Student: An exposed phenylalanine stands out on a helix of this target, the lipid A biosynthesis acyltransferase from a candidate division WOR-3 bacterium.

The target sequence is: MRVLLETITFLILLNIYWLNNARRIYLKRRLGVGIVMNLKMTARNIALMLCPERSFKIYGDISSIKNGGILYSIHFGTWELMPNLLQKSLKKDIGILVNRYTENNPHLIGRLMDKFFYIWRTRKKVKVFYPDEVFKIVRFLKKGGIFAALVDGDTLYAKLKKIEKLSKLCHVPLHPFALYYDGANYIIEIDCNIDGVLKHRPFDYWWFYKSRRK

The starting minibinder is: MSLAERVEERLEEKFEELQEKYGVDVDILPGFFADDRNPGYAVVQIVYEDPNAPPDDEDGGYRYIYFRVPNDESALEIAPKILEERRREVGLI

This is the structural model for those sequences.
């Protein structure tokens, strides 16, 4: 099942990428190979998130977040699985920051996507917060909740300053993390060096071909 | 930078100016969001910690103010002016 899903997803991504970036796919050999490697890894990470394996390992001291805190990362590896994996380990409420699809597509399709992802995430008991619900996020953190957000945007750490200010305002700790599959286990690194993880696993970054590192 | 990031930065700059003027030390977290129900407008939400909140406060001493501005470049001037007008609500007396 997972291998078939991975293959189908790769073919879909290759076609989408070709349609949107045709000139870039036919660029120099070196860039073309890197594009294929990233699309293969992205397809694998999508398949791993949809058909998850059971084995995982946590590195770092998770006890530092047990009374509430903010976790942050970038769109790397299998990031969507983080709340579910941490809930099993910590037995605590995990909240995540998500964007509404209606912000970029206000039509019926965007509304259906928002509804689908809301149902998908909440049926697993994950609390969902939108960017305009900052006061609800503050209340969640002050009640000992663990809040996670992805901070990459136009640049790798585009939204980090706002997350740091949230940490300061709420007097809660702030922890970088990374979540990826190493071939045998999901790996959660708490208090990691995100730049170091990205350097060692560049094709796990979903936005590999955007100029996010300047 | 996006318009939202620029408005948020201008609000923080204005707030720091007001903090120096009135000698107060209150942290804020500004946000600027498109208002889907009112096209052409955005909502500014500013969350702050109320130093005078009772210890058993239901919301942990946190408060917010909320106001609407045009969702265009004029917000860079309008939002800081509204913050200054409402300064007492965010602990700047």
């Amino acid at each position: 099942m997972r291998v078939l899903l991975e293959t189908i997803t790769f073919l879909i991504l290759l076609n989408i990428y070709w349609l949107n970036n045709a000139r870039r796919i036919y660029l120099k050999r070196r860039l073309g190979v890197g594009i294929v490697m990233n699309l293969k890894m992205t397809a694998r990470n999508i398949a791993l998130m949809l058909c998850p394996e059971r084995s995982f390992k946590i590195y770092g001291d998770i006890s530092s977040i047990k009374n509430g805190g903010i976790l942050y990362s970038i769109h790397f590896g299998t990031w969507e699985l983080m709340p579910n994996l941490l809930q099993k380990s910590l037995k605590k409420d995990i909240g995540i920051l998500v964007n509404r699809y209606t912000e970029n597509n206000p039509h019926l399709i965007g509304r259906l996507m928002d509804k689908f992802f809301y149902i998908w995430r909440t049926r697993k008991k994950v609390k969902v917060f939108y960017p305009d619900e900052v006061f609800k996020i503050v209340r969640f953190l002050k009640k000992g909740g663990i809040f996670a957000a992805l901070v990459d945007g136009d640049t790798l750490y585009a939204k980090l300053k706002k997350i740091e200010k949230l940490s300061k305002l709420c007097h809660v700790p702030l922890h970088p993390f990374a979540l990826y599959y190493d071939g045998a286990n999901y790996i959660i690194e708490i208090d990691c060096n995100i730049d170091g993880v990205l350097k060692h696993r560049p094709f796990d970054y979903w936005w590999f071909y955007k100029s996010r590192r300047k | 930078m996006s318009l939202a990031e620029r408005v948020e930065e201008r609000l923080e700059e204005k707030f720091e100016e007001l903090q120096e003027k009135y000698g107060v030390d209150v942290d804020i977290l500004p946000g600027f969001f498109a208002d889907d129900r009112n096209p052409g407008y955005a909502v500014v939400q500013i969350v702050y910690e109320d130093p005078n909140a009772p210890p058993d406060d239901e919301d942990g001493g946190y408060r917010y103010i909320y106001f609407r501005v045009p969702n265009d470049e004029s917000a860079l001037e309008i939002a800081p002016k509204i913050l200054e007008e409402r300064r007492r609500e965010v602990g700047l007396i």

How do they meet?

Tutor: That residue is the target's F135, which forms a hydrophobic patch with V134, V138, L166 and L169, bordered by lysines and R139. The binder lays its strands across the patch and reaches the border with acidic side chains. It has 93 residues, so every higher number belongs to the target. All structures and binding outcomes here are computed predictions, not experimental measurements.

Student: What do F33->W and E49->R do?

Tutor: On the binder's first strand, F33 rests against P131 and D132; on its second, E49 hydrogen-bonds to H171. Predicted binding is weaker, so the start remains the running best. W33 keeps only D132, while R49 loses the hydrogen bond and just grazes L169. Either loss could be responsible.

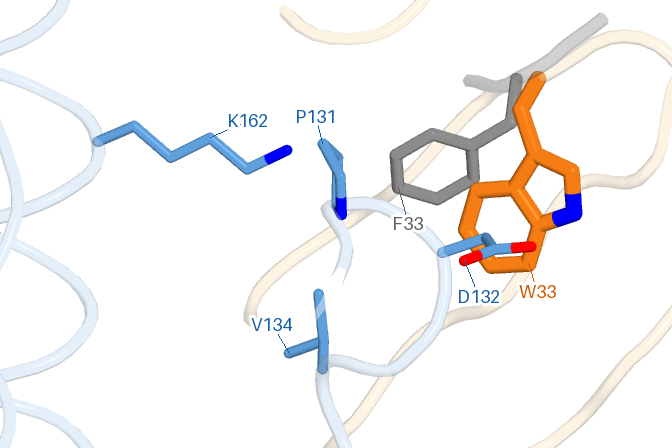
F33->W near P131, D132, V134 and K162, with the old side chain gray, the new one orange and target residues blue. Dashes in these pictures mark polar contacts in a single prediction; some don't hold up in repeat predictions, and the text doesn't count them.

Student: And E12->N, F33->Y and V47->L?

Tutor: Helix residue E12 forms a salt bridge with K165, F33 meets P131 and D132, and second-strand V47 touches V134, F135 and L169. The set is predicted to be tolerated, but is not kept. Y33 adds hydrogen bonds to K162 and the P131 backbone, N12 trades the salt bridge for a hydrogen bond, and L47 loses V134. These changes may cancel.

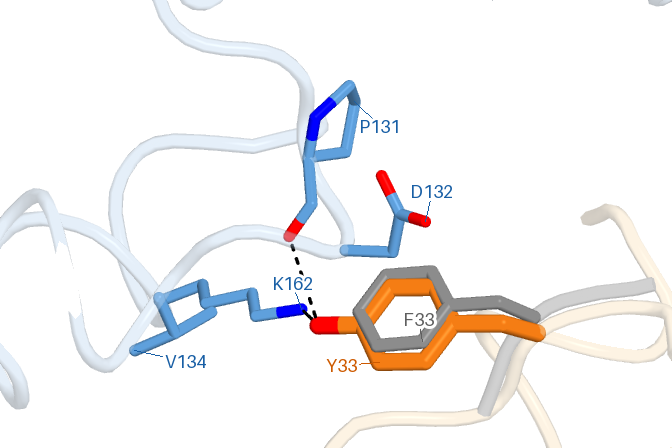
F33->Y beside the target's P131, D132 and K162.

Student: What about R37->S with Y62->F?

Tutor: Loop residue R37 has no lasting target contact. Third-strand Y62 lies against V138, K142 and L169 and hydrogen-bonds to the L169 backbone. The modelled interface deteriorates. F62 retains the packing but lacks the bonding hydroxyl, a likely cause, although R37->S may contribute.

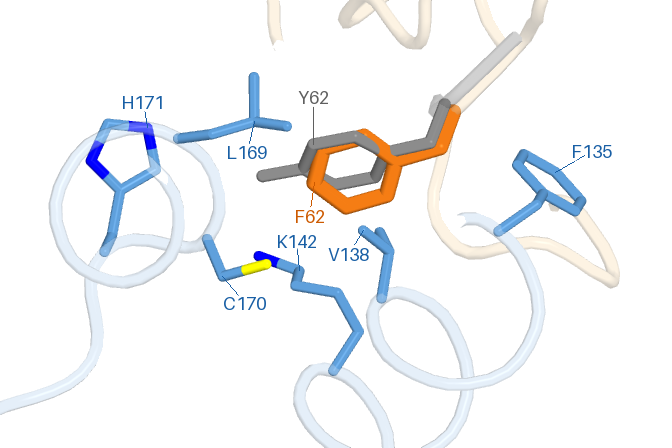
Y62->F among the target's F135, V138, K142 and L169.

Student: How do E8->Y and D27->W fare?

Tutor: E8, on the helix, pairs with K162; D27, in a loop, pairs with K168 and touches L169. This variant is expected to be a far weaker binder. It cannot be placed reliably on the target, so its contacts are unknown. Exchanging both salt bridges for bulky rings plausibly explains the loss.

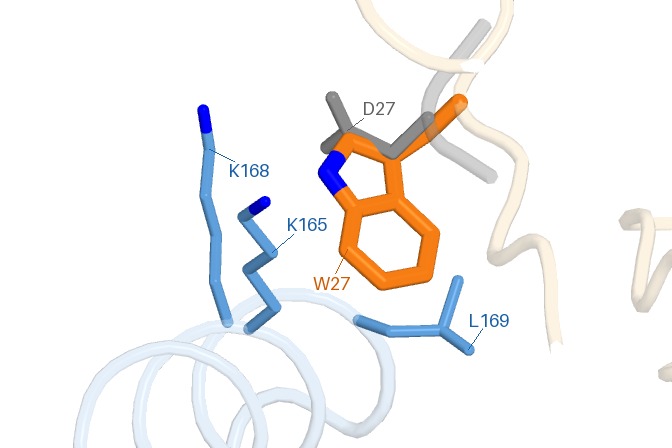
D27->W near the target's K165, K168 and L169, with the variant laid onto the earlier pose.

Student: And D27->E with F33->T?

Tutor: D27 meets K168 and L169, and F33 covers P131 and D132. Predicted binding is essentially unchanged, and the start stays. E27 preserves the salt bridge, T33 touches only D132, and binder Q45 gains hydrogen bonds to the V134 and F135 backbones, perhaps offsetting the reduced packing.

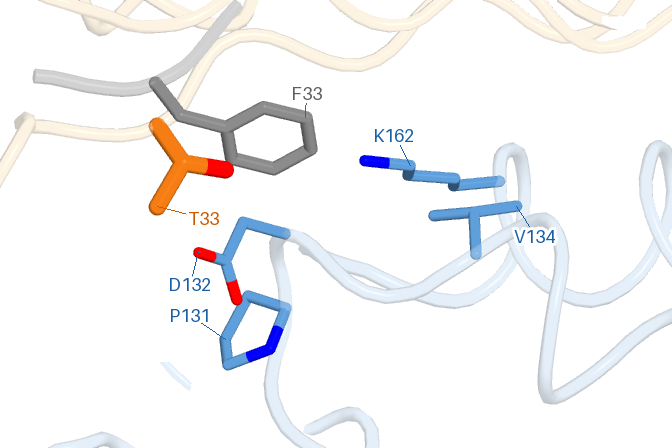
F33->T beside the target's P131 and D132.

Student: What does Y64->E do alone?

Tutor: Y64, on the third strand, leans on F135. The substitution is predicted to be advantageous and enters the running best. E64 still touches F135, and Q45 gains a hydrogen bond to the D132 backbone. That bond may help, as may extra negative charge near a generally basic site.

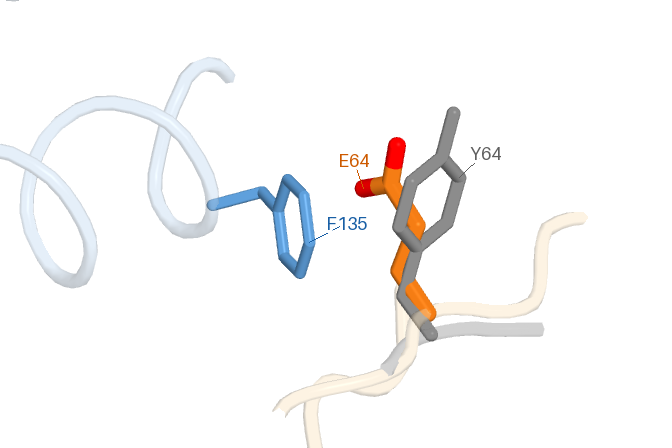
Y64->E against the target's F135.

Student: What about E12->N, G31->L and E64->I?

Tutor: E12 pairs with K165, first-strand G31 skims K162, and E64 touches F135. The result is a predicted loss. L31 reaches V134 and K162, but N12 gives up the salt bridge, I64 makes only glancing contact, Q45 loses its bond and V47 leaves F135. The added hydrophobic bulk apparently cannot compensate.

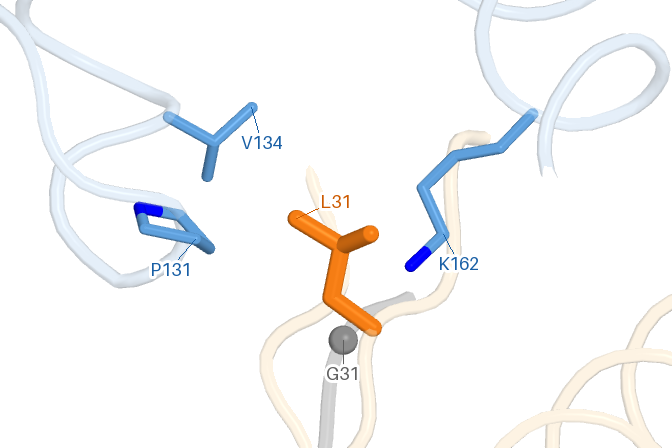
G31->L near the target's P131, V134 and K162.

Student: And D27->N with L29->M?

Tutor: D27 pairs with K168, while first-strand L29 sits among K162, K165, L166 and L169. The modelled interface improves, and both substitutions are carried forward. N27 rests on L169, and M29 touches V134, K162 and L166. Flexible methionine may fit the patch better, though neither substitution is isolated. The K168 salt bridge appears dispensable here.

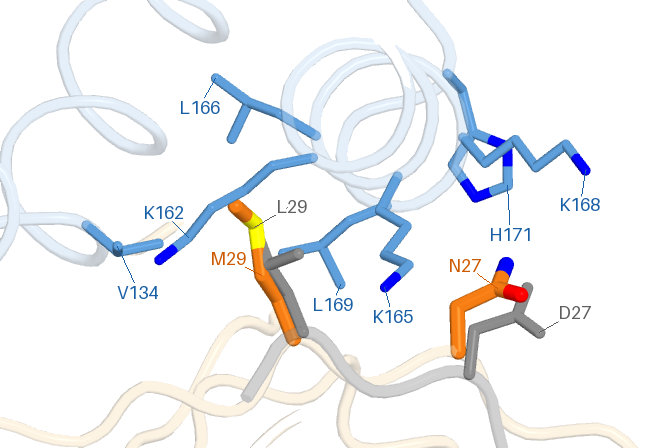
D27->N and L29->M near the target's V134, K162, L166, K168 and L169.

Student: How do M29->V, Q45->Y and R63->V fare?

Tutor: M29 touches V134, K162 and L166, second-strand Q45 bonds to the D132 backbone, and third-strand R63 brushes F135. Predicted binding is much weaker. Y45 packs against D132 without the bond, V29 contacts the patch broadly, and V63 still brushes F135. The lost bond may matter, but the contacts do not explain so large a drop.

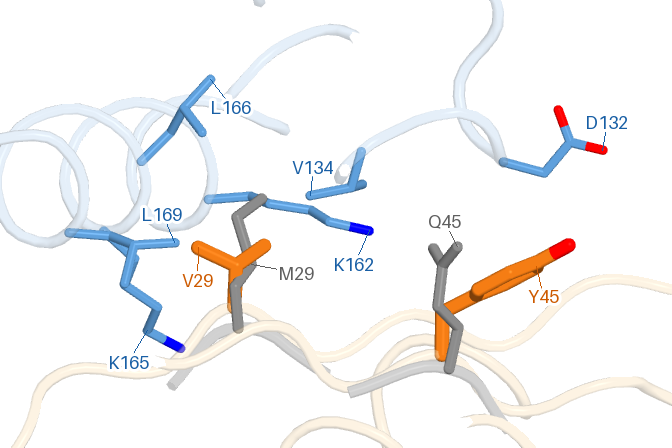
M29->V and Q45->Y near the target's D132, V134, K162 and L166.

Student: What does Q19->K do?

Tutor: Q19, on the helix, has no persistent target contact. The substitution is predicted to be neutral and is not kept. K19 finds no partner either, which probably explains the indifference.

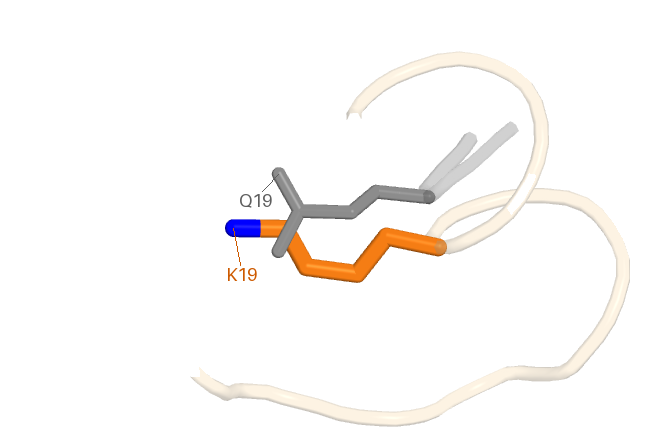
Q19->K, with no target residue close enough to draw.

Student: And V47->Y with Y62->M?

Tutor: V47 sits on V134, F135 and L169, while Y62 touches V138 and K142 and bonds to the L169 backbone. This is a large predicted loss. Y47 loses L169, and M62 loses K142 and the hydrogen bond. Binder N27 also leaves L169 and Q45 loses its bond, suggesting a disturbed fit across the sheet.

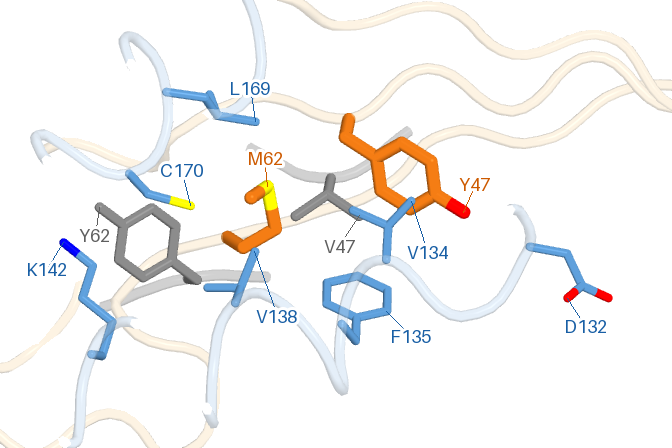
V47->Y and Y62->M among the target's V134, F135, V138 and L169.

Student: What about F33->Y, D36->S and R63->V?

Tutor: F33 covers P131 and D132, loop residue D36 lies near the similarly charged E103, and R63 grazes F135. The combination is predicted to be damaging. Y33 adds a bond to the P131 backbone, S36 has no stable contact, and V63 still grazes F135. These contacts offer no clear reason. R63->V appears in both this and an earlier losing variant, but never alone.

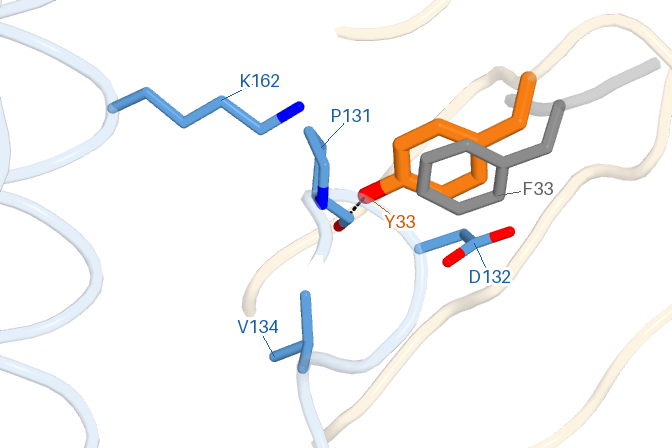
F33->Y near the target's P131, D132 and V134.

Student: And V47->Y with Y62->D?

Tutor: Again, V47 meets V134, F135 and L169, and Y62 meets V138, K142 and L169. The modelled interface deteriorates sharply. D62 forms salt bridges with R139 and K142, and Y47 packs widely and bonds to K142. However, position 62 loses its bond to L169, and E49 its bond to H171. New charge pairs seem a poor replacement for the original fit, though the shared V47->Y could hurt both variants.

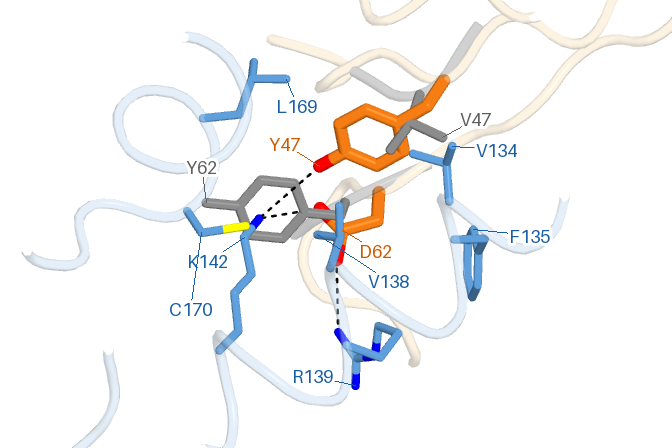
V47->Y and Y62->D near the target's F135, R139, K142 and L169.

Student: What does P30->D do?

Tutor: P30, on the first strand, makes no sustained target contact. The variant is expected to be a weaker binder, even though D30 gains a salt bridge with K165. Proline may hold a useful backbone shape, and binder E5 now approaches the target's D154, which could add repulsion.

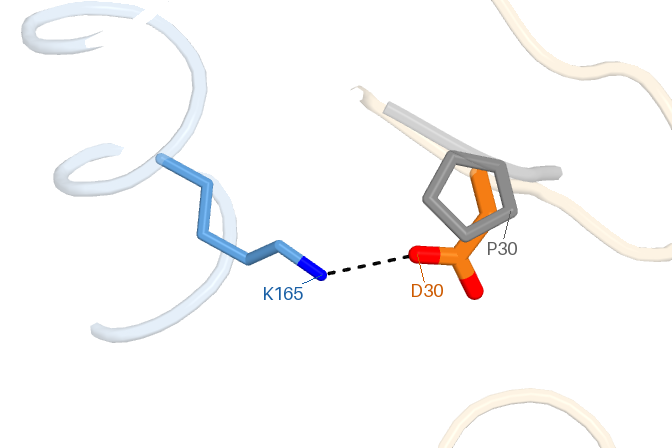
P30->D beside the target's K165.

Student: How about F15->I, D36->L and Q45->N?

Tutor: Helix residue F15 has no regular target partner, D36 lies near E103, and Q45 bonds to the D132 backbone. Predicted binding is stronger, making this the running best. L36 packs against R100, T102 and E103, I15 stays out of contact, and N45 only skims the target. N27 gains hydrogen bonds to H171 and the L169 backbone. Replacing repulsion with packing at position 36 is a plausible reason, but the credit cannot be separated.

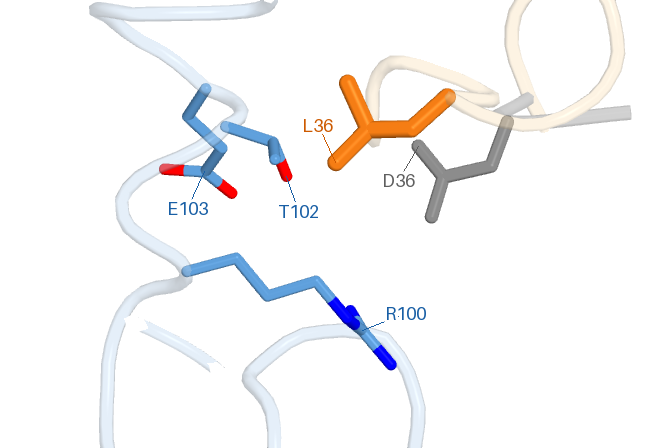
D36->L near the target's R100, T102 and E103, with the old binder laid onto the new pose.

Student: Which design is best overall?

Tutor: This one, which carries F15->I, D27->N, L29->M, D36->L, Q45->N and Y64->E. It is expected to be a far stronger binder than the start, and its interface is modelled with confidence.

Its sequence is: MSLAERVEERLEEKIEELQEKYGVDVNIMPGFFADLRNPGYAVVNIVYEDPNAPPDDEDGGYREIYFRVPNDESALEIAPKILEERRREVGLI

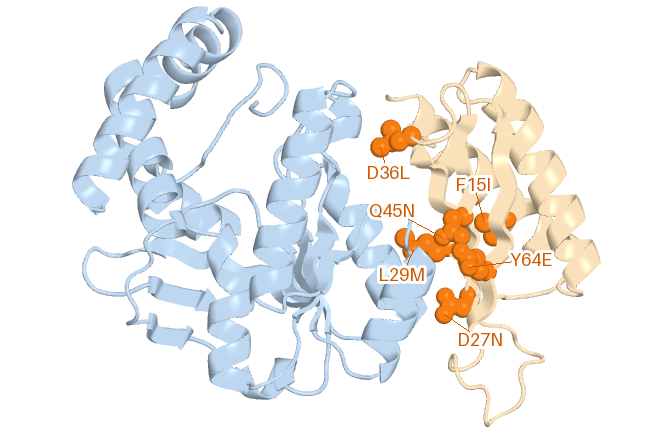
The final complex, with the target pale blue, the binder pale orange and side chains that differ from the start as orange spheres.

Student: So what does this target want from a binder?

Tutor: The predictions favor moderately sized hydrophobic side chains, M29 and V47, over the patch from F135 to L169, with Y62 supplying both a ring and a hydrogen bond to the target's backbone. Around these, the favored design pairs acids with basic target residues: E8 with K162, E12 with K165 and D59 with R139. It also places glutamate at 64 beside F135, offers hydrogen-bonding N27 and E49 to H171, and extends the packing with F33 and L36.

The predictions disfavor replacing P30 with aspartate. With less certainty, since these substitutions come in combinations, they also disfavor losing Y62 or putting bulky rings at 8, 27, 45 and 47. An extra salt bridge does not by itself promise a predicted gain.